Target, a transcriptional regulator from Halobacteria: MDSDAERTLLAVLRDREATTVTTLAETLDAHPITIDRRCYELQRDGYIRQPSKGVYAITDAGEDRLETHVNEG

Starting nanobody, numbered sequentially along the chain: DVQLVESGGGSVQAGGSLRLSCAASGRTSSINAMAWFRQAPGKEREFVVAILLSARVASYADSVKGRFTISVDNAKDTVYLQMNSLKPEDTAVYYCAAAEFFSRKSSGYGYWGLGTQVTVSS

Predicted starting complex, target first:
């Protein structure tokens, strides 16, 4: 997942409470399969968590990661 | 409520540049996303770019990435769209949009400007 896609997804998750794959797909105008893949990668890296099936939320590590993106750019 | 006024549109030759502005006024305290959409004659309105103001994170359509840059003033009342390396395909009415939440879809935005025409001739 490229840096822009990661930054955008983390920013949207920070801006919302727990959010579904369907909502993320609509928000980012992307196929749900693409959102699933991106969320899997972010969860693997500890930047997001899944409090319930198909629902994602940003972690403290994800918020720190997002701040690094904003400061670089 | 919220009013959006675009400016900066005009005619240029291919390869040229334009800078669009969108000034927001009224009850803007709840606005946290601003975007540009465009519509060419006979086509559906298409996404160009949106910025999530709190994070200062922008997301661009693939067709404009690397050529267009969105920016925002310190008060976050005005957004700018710097359009470089313009192509005839960029010819459209450009609309500013605003909402509480970021979206890449036009249906995500509740406030809209009247649009500004950009014409790029070959």
């Amino acid at each position: 997942m490229d840096s822009d896609a990661e930054r955008t997804l983390l920013a949207v998750l920070r801006d919302r409470e727990a959010t579904t794959v369907t909502t993320l797909a609509e928000t980012l105008d992307a196929h749900p399969i693409t959102i699933d893949r991106r969320c899997y990668e972010l969860q693997r890296d500890g930047y997001i968590r899944q409090p319930s099936k198909g629902v994602y939320a940003i972690t403290d590590a994800g918020e720190d990661r997002l701040e690094t993106h904003v400061n670089e750019g | 409520d919220v009013q959006l006024v675009e400016s900066g549109g005009g005619s240029v030759q291919a390869g040229g540049s334009l800078r669009l502005s969108c000034a927001a006024s009224g009850r803007t305290s709840s606005i946290n996303a601003m975007a540009w959409f465009r519509q060419a004659p006979g086509k559906e309105r298409e996404f160009v770019v949106a910025i999530l103001l709190s994070a200062r994170v922008a997301s661009y359509a693939d067709s404009v990435k690397g050529r267009f840059t969105i920016s925002v003033d310190n008060a976050k009342d005005t957004v700018y769209l710097q359009m470089n390396s313009l192509k005839p395909e960029d010819t459209a009415v450009y609309y500013c949009a605003a909402a509480e939440f970021f979206s890449r879809k036009s249906s995500g935005y509740g406030y809209w400007g009247l649009g500004t025409q950009v014409t790029v001739s070959s």

Nothing was measured at the bench; all structures and binding effects here were computed.

## Variant 1: L52F

Binder L52, in CDR2, lay against A11 and D15 on a target helix. The L52F variant was predicted to be a stronger binder than the starting design and became the baseline. F52 kept those contacts and also reached target T8 and V12, while binder F102 picked up target T27. The larger ring probably covered more of the helix face, outweighing the loss of a hydrogen bond from binder N32 to target D15.

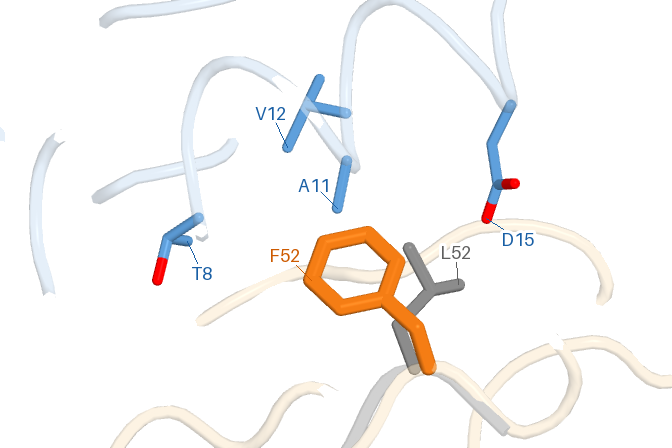
L52F beside target T8, A11, V12 and D15, with the old side chain gray, the new one orange and target residues blue. Only one of the repeated predictions is pictured each time, with dashes for its possible hydrogen bonds; the text counts only contacts that most of the models share.

## Variant 2: S59L

Binder S59, in CDR2, only grazed target T8. S59L sharply weakened predicted binding and was dropped. The variant could not be placed reliably on the target, so no contacts explained the result. A branched, nonpolar side chain may have fitted poorly where the small serine had been.

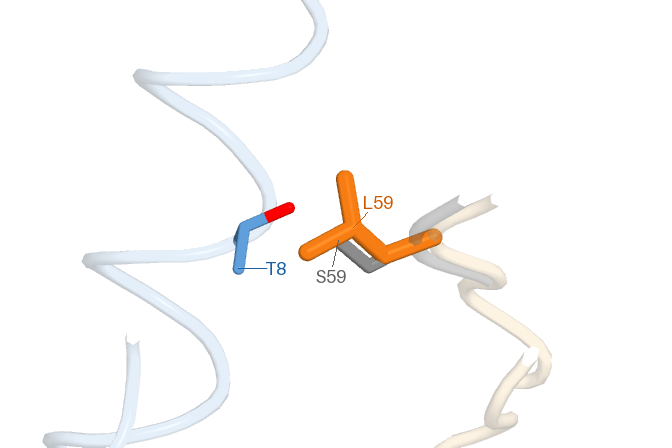
S59L near target T8.

## Variant 3: F52L, S103R, K105L

Binder F52 covered target T8, A11, V12 and D15. In CDR3, S103 brushed target T27 and K105 rested against E26 and D29. Basically, the three replacements pushed modelled binding far downward, and none was kept. No dependable complex emerged. Leucine at 52 had been workable in the starting design, which cast suspicion on the CDR3 changes without separating them.

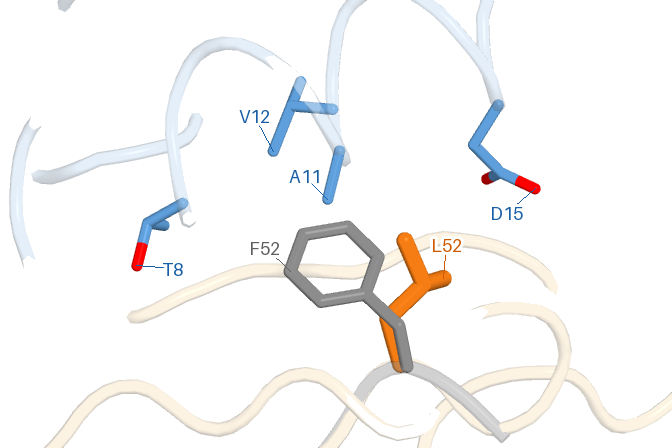
F52L with target T8, A11, V12 and D15.

## Variant 4: F52G

This replacement removed the binder ring that lay over target T8, A11, V12 and D15. The prediction suggested that F52G may render the binder much less potent than the baseline, so F52 stayed. The binding mode became uncertain. Glycine has no side chain to cover this patch, and it may also have loosened CDR2.

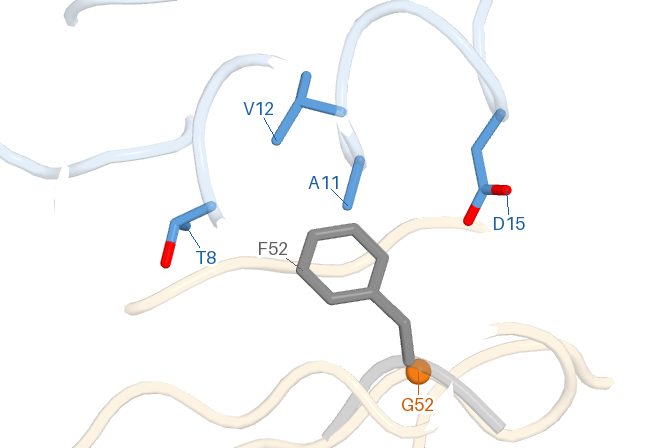
F52G laid onto the earlier design's pose, with target T8, A11, V12 and D15.

## Variant 5: R56L, F102K

Binder R56, in CDR2, skimmed V70 and G73 at the target's C-terminus, while F102, in CDR3, sat against target T8, V12 and T27. The double variant was computed to be a far weaker binder than the baseline and was discarded. Its position on the target was unresolved. Putting a charge on the largely nonpolar patch under F102 was a plausible cause, although R56L could have contributed.

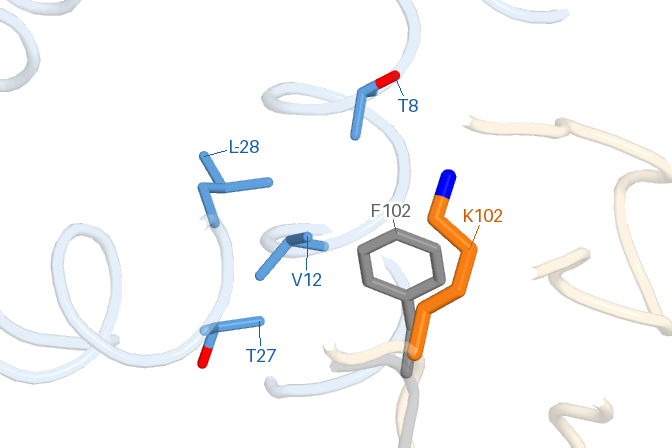
F102K laid onto the earlier design's pose, with target T8, V12, T27 and L28.

## Variant 6: F102Y

Here a hydroxyl was added to the binder ring that touched target T8, V12 and T27. F102Y left predicted binding about unchanged, and the baseline kept F102. Tyrosine met the same residues, suggesting that the ring mattered and the hydroxyl was simply tolerated. Nearby, binder F101 gained target D15 as F52 lost it, and binder R104 traded its hydrogen bond to the target L28 backbone for contact with D29.

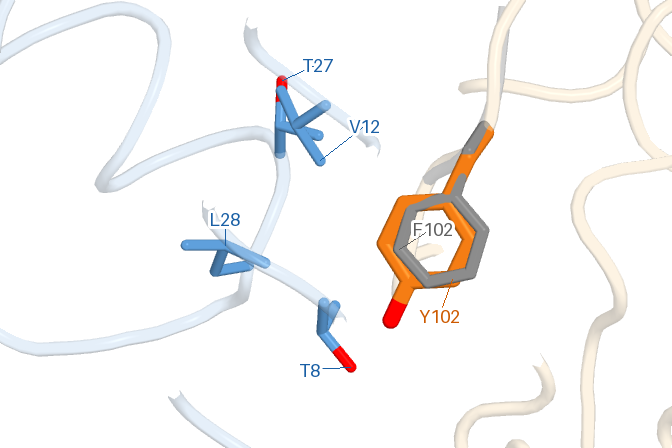
F102Y among target T8, V12, T27 and L28.

## Variant 7: F52Y

The same hydroxyl was added to binder F52, the ring on target T8, A11, V12 and D15. Basically, F52Y drove computed binding steeply downward, and it was not adopted. No trustworthy pose was found. Unlike position 102, this site may have offered neither room nor a hydrogen-bond partner for a polar group at the ring's tip.

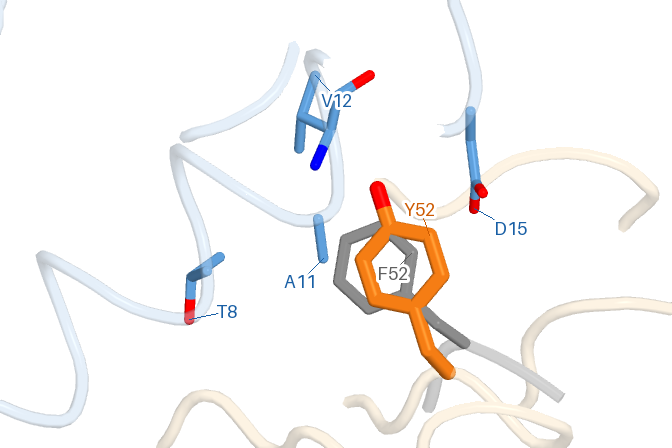
F52Y beside target T8, A11, V12 and D15.

## Variant 8: R104T

Binder R104, in CDR3, made a backbone-to-backbone hydrogen bond with target T27, and both lay against L28 and hydrogen-bonded to its backbone. R104T was predicted to render the binder much less potent than the baseline and was rejected. The complex could no longer be modelled with confidence. Threonine probably lacked arginine's reach, and its branching close to the backbone may have disturbed the pairing with T27.

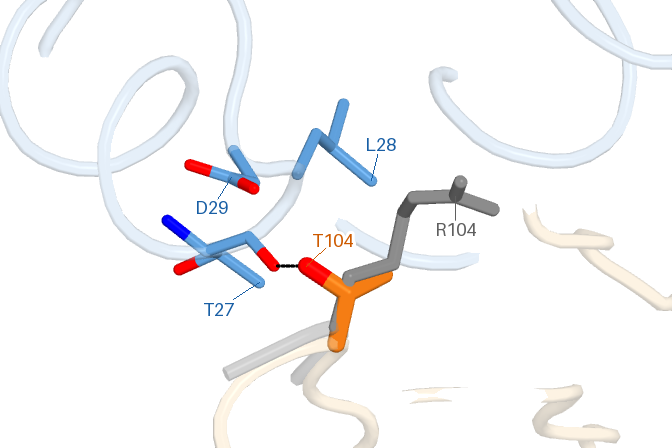
R104T near target T27, L28 and D29.

## Variant 9: F52P, A55T, V57I

All three replacements fell in CDR2. Binder F52 covered target T8, A11, V12 and D15, A55 lightly touched R14 and V70, and V57 leaned on R7 and A11. This variant was a far weaker binder than the baseline in the prediction and was set aside. It had no reliable pose. Losing the ring and constraining the backbone with proline might have been enough, but the other changes were not tested separately.

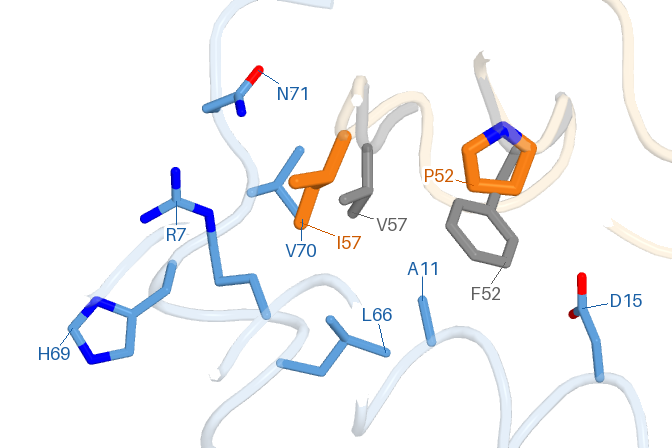
F52P and V57I laid onto the earlier design's pose, with target residues including R7, A11, D15 and V70.

## Variant 10: S54D, S59Y, S103I

These binder serines were all at the edge of contact: S54 with target R14, S59 with T8 and S103 with T27. Together the replacements greatly weakened modelled binding, and the baseline stood. No convincing complex formed, so there was no evidence that D54 paired with target R14. Bulk at 59 was one suspect, given S59L, but the cause could not be isolated.

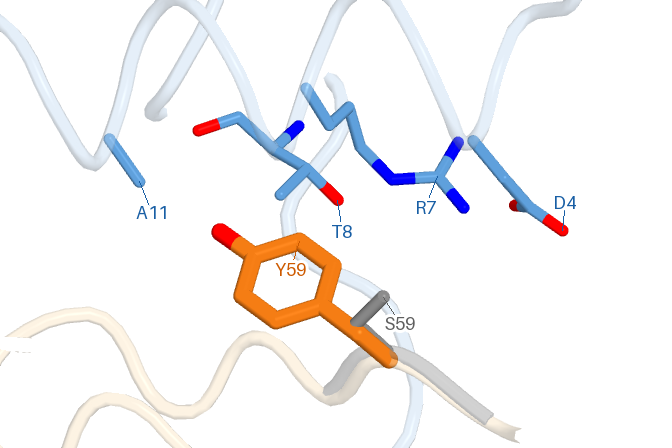
S59Y laid onto the earlier design's pose, with target D4, R7, T8 and A11.

## Variant 11: K105P

Binder K105 lay against target E26, in a helix, and D29, in the following loop. Basically, K105P pushed predicted binding upward, and the variant became the baseline. P105 retained only D29. Binder F101 gained target D15 while F52 lost it, and R104 lost its hydrogen bond to the target L28 backbone. These contacts did not explain the gain; proline may have stiffened CDR3 in a useful shape.

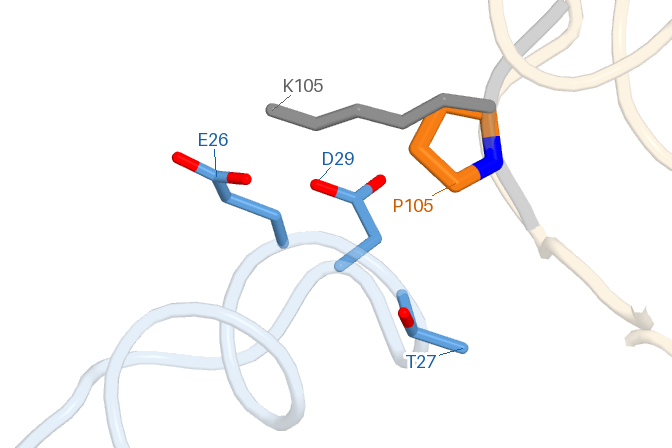
K105P beside target E26, T27 and D29.

## Variant 12: A55M, F101R, P105K

Binder A55 made only glancing contact with target A11, R14 and L66. F101, in CDR3, rested on target D15 and R16, and P105 on D29. The prediction indicated that this combination may render the binder more potent than the baseline, and all three replacements were carried forward.

M55 settled against target A11, R14 and D15. R101 lay along target R16 despite their like charges, and the restored K105 met E26 and D29 again. Binder S59 now touched and hydrogen-bonded to target T8, while F52 exchanged T8 for D15. Methionine plausibly filled space that alanine had left open, though this variant could not apportion the credit.

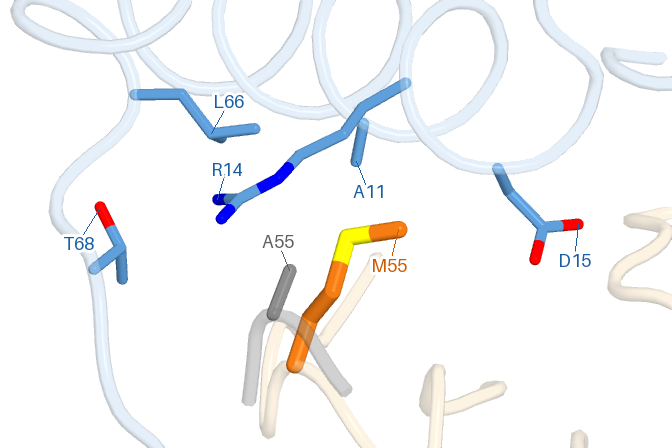
A55M with target A11, R14, D15, L66 and T68.

## Variant 13: M55V, R56G

Binder M55 lay on target A11, R14 and D15. In this baseline, R56 made a backbone-to-backbone hydrogen bond with target V70 and rested against E72, forming a salt bridge. The M55V, R56G variant was predicted to be a weaker binder than the baseline and was not kept. V55 only brushed target A11, R14 and V70, and G56 held no lasting contact. Either the reduced packing or the lost polar links could have been responsible.

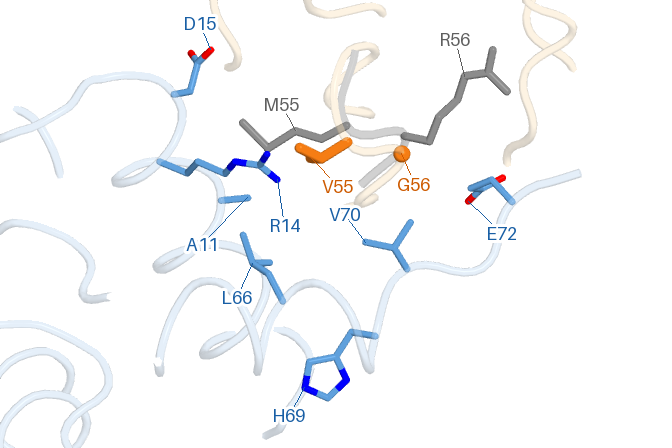
M55V and R56G with target residues including A11, R14, D15, V70 and E72.

## Variant 14: N32S, S103Y

Binder N32, in CDR1, had no persistent target contact by this stage, and S103 barely reached target E26 and T27. The pair strengthened computed binding and became the baseline. S32 also stayed clear of the target, whereas Y103 lay against target T27 and hydrogen-bonded to R16. Tyrosine, with a ring for packing and a hydroxyl for bonding, was the likelier contributor, but an indirect effect of N32S remained possible.

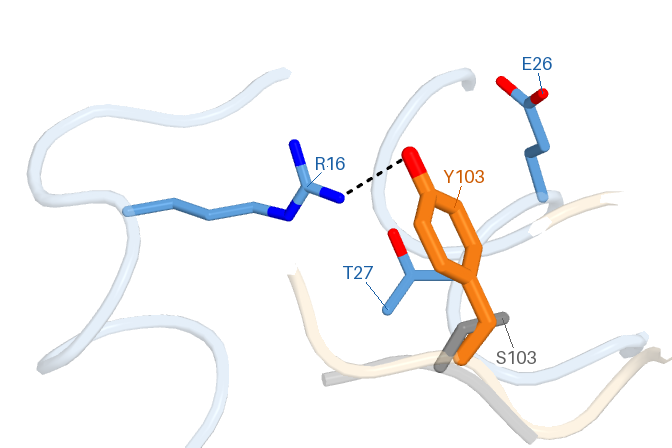
S103Y with target R16, E26 and T27.

## Variant 15: M55V

This time binder M55, still against target A11, R14 and D15, was replaced alone. Basically, M55V sent predicted binding far downward, so methionine was retained. V55 only grazed target R14 and V70. Binder S59 lost its hydrogen bond to target T8, R101 lost its bond to the D15 backbone, and framework K65 lost its packing on target D4. Methionine's length appeared to help seat the wider interface in a way that the shorter valine could not.

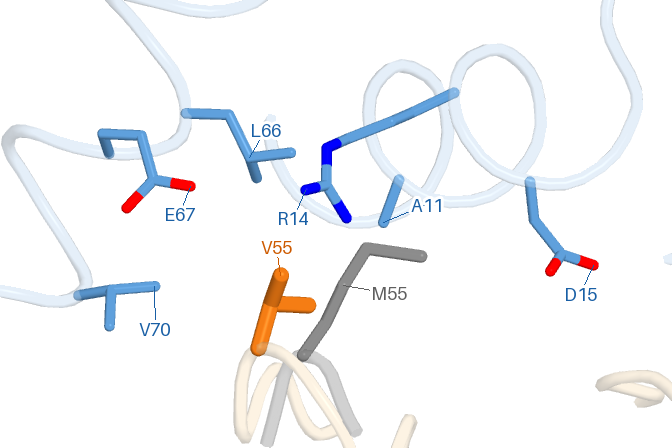
M55V with target residues including A11, R14, D15 and V70.

## Variant 16: R101Q

Binder R101 now formed a salt bridge with target D15 and a hydrogen bond to its backbone, while lying close to the positively charged R16. The prediction suggested that R101Q may render the binder less potent than the baseline, and it was dropped. Q101 still touched target R16 but lost both links to D15. Binder F102 gained a backbone hydrogen bond to R16, while Y103 lost its hold on R16 and T27. Pairing with D15 seemed to be worth more than relief from charge repulsion.

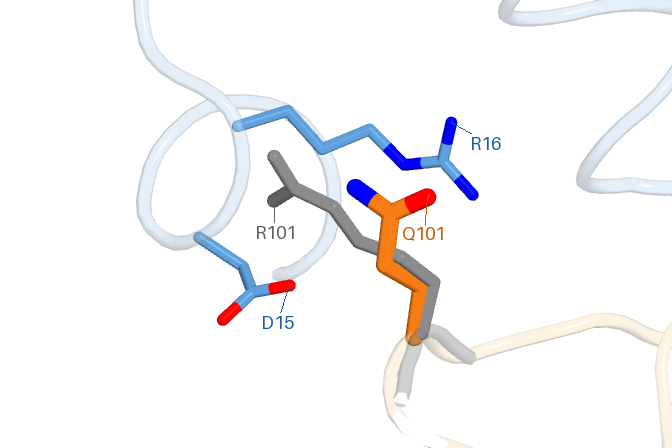
R101Q beside target D15 and R16.

## What the predictions favored

Variant 14 was the best design overall, with far stronger predicted binding than the start and a confidently modelled interface. It carried N32S, L52F, A55M, F101R and S103Y.

Final sequence: DVQLVESGGGSVQAGGSLRLSCAASGRTSSISAMAWFRQAPGKEREFVVAIFLSMRVASYADSVKGRFTISVDNAKDTVYLQMNSLKPEDTAVYYCAAAERFYRKSSGYGYWGLGTQVTVSS

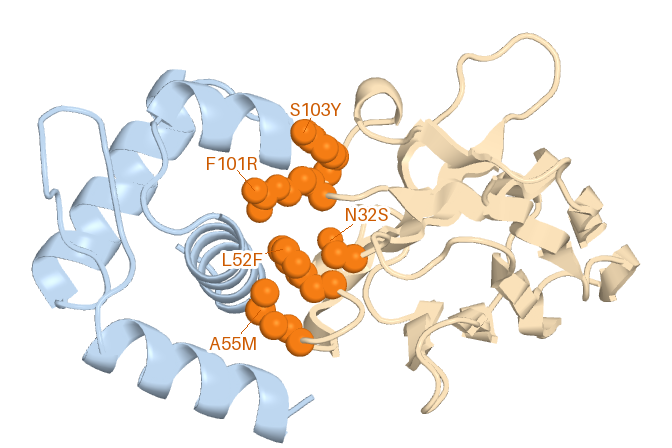
The final complex, with the target pale blue, the binder pale orange and side chains that differ from the start as orange spheres.

On the target helix running through T8, A11, V12 and D15, the predictions favored nonpolar cover: phenylalanine at binder position 52, a long methionine at 55, and an aromatic ring at 102, where phenylalanine and tyrosine were comparable. Binder V57 added packing on target R7 and A11, though it was never varied alone.

Around this patch, they favored polar partners: a small serine at binder 59 for target T8, arginine at 101 for D15, and probably tyrosine at 103 for R16 and T27. Arginine at 104 held target T27 and L28, and framework K65 formed a salt bridge with target D4. Position 105 was more permissive, since proline was favored in an earlier baseline and lysine lay against target E26 and D29 in the final design.

The clearest things to avoid, each predicted to weaken binding on its own, were glycine or tyrosine at 52, valine at 55, leucine at 59, glutamine at 101 and threonine at 104.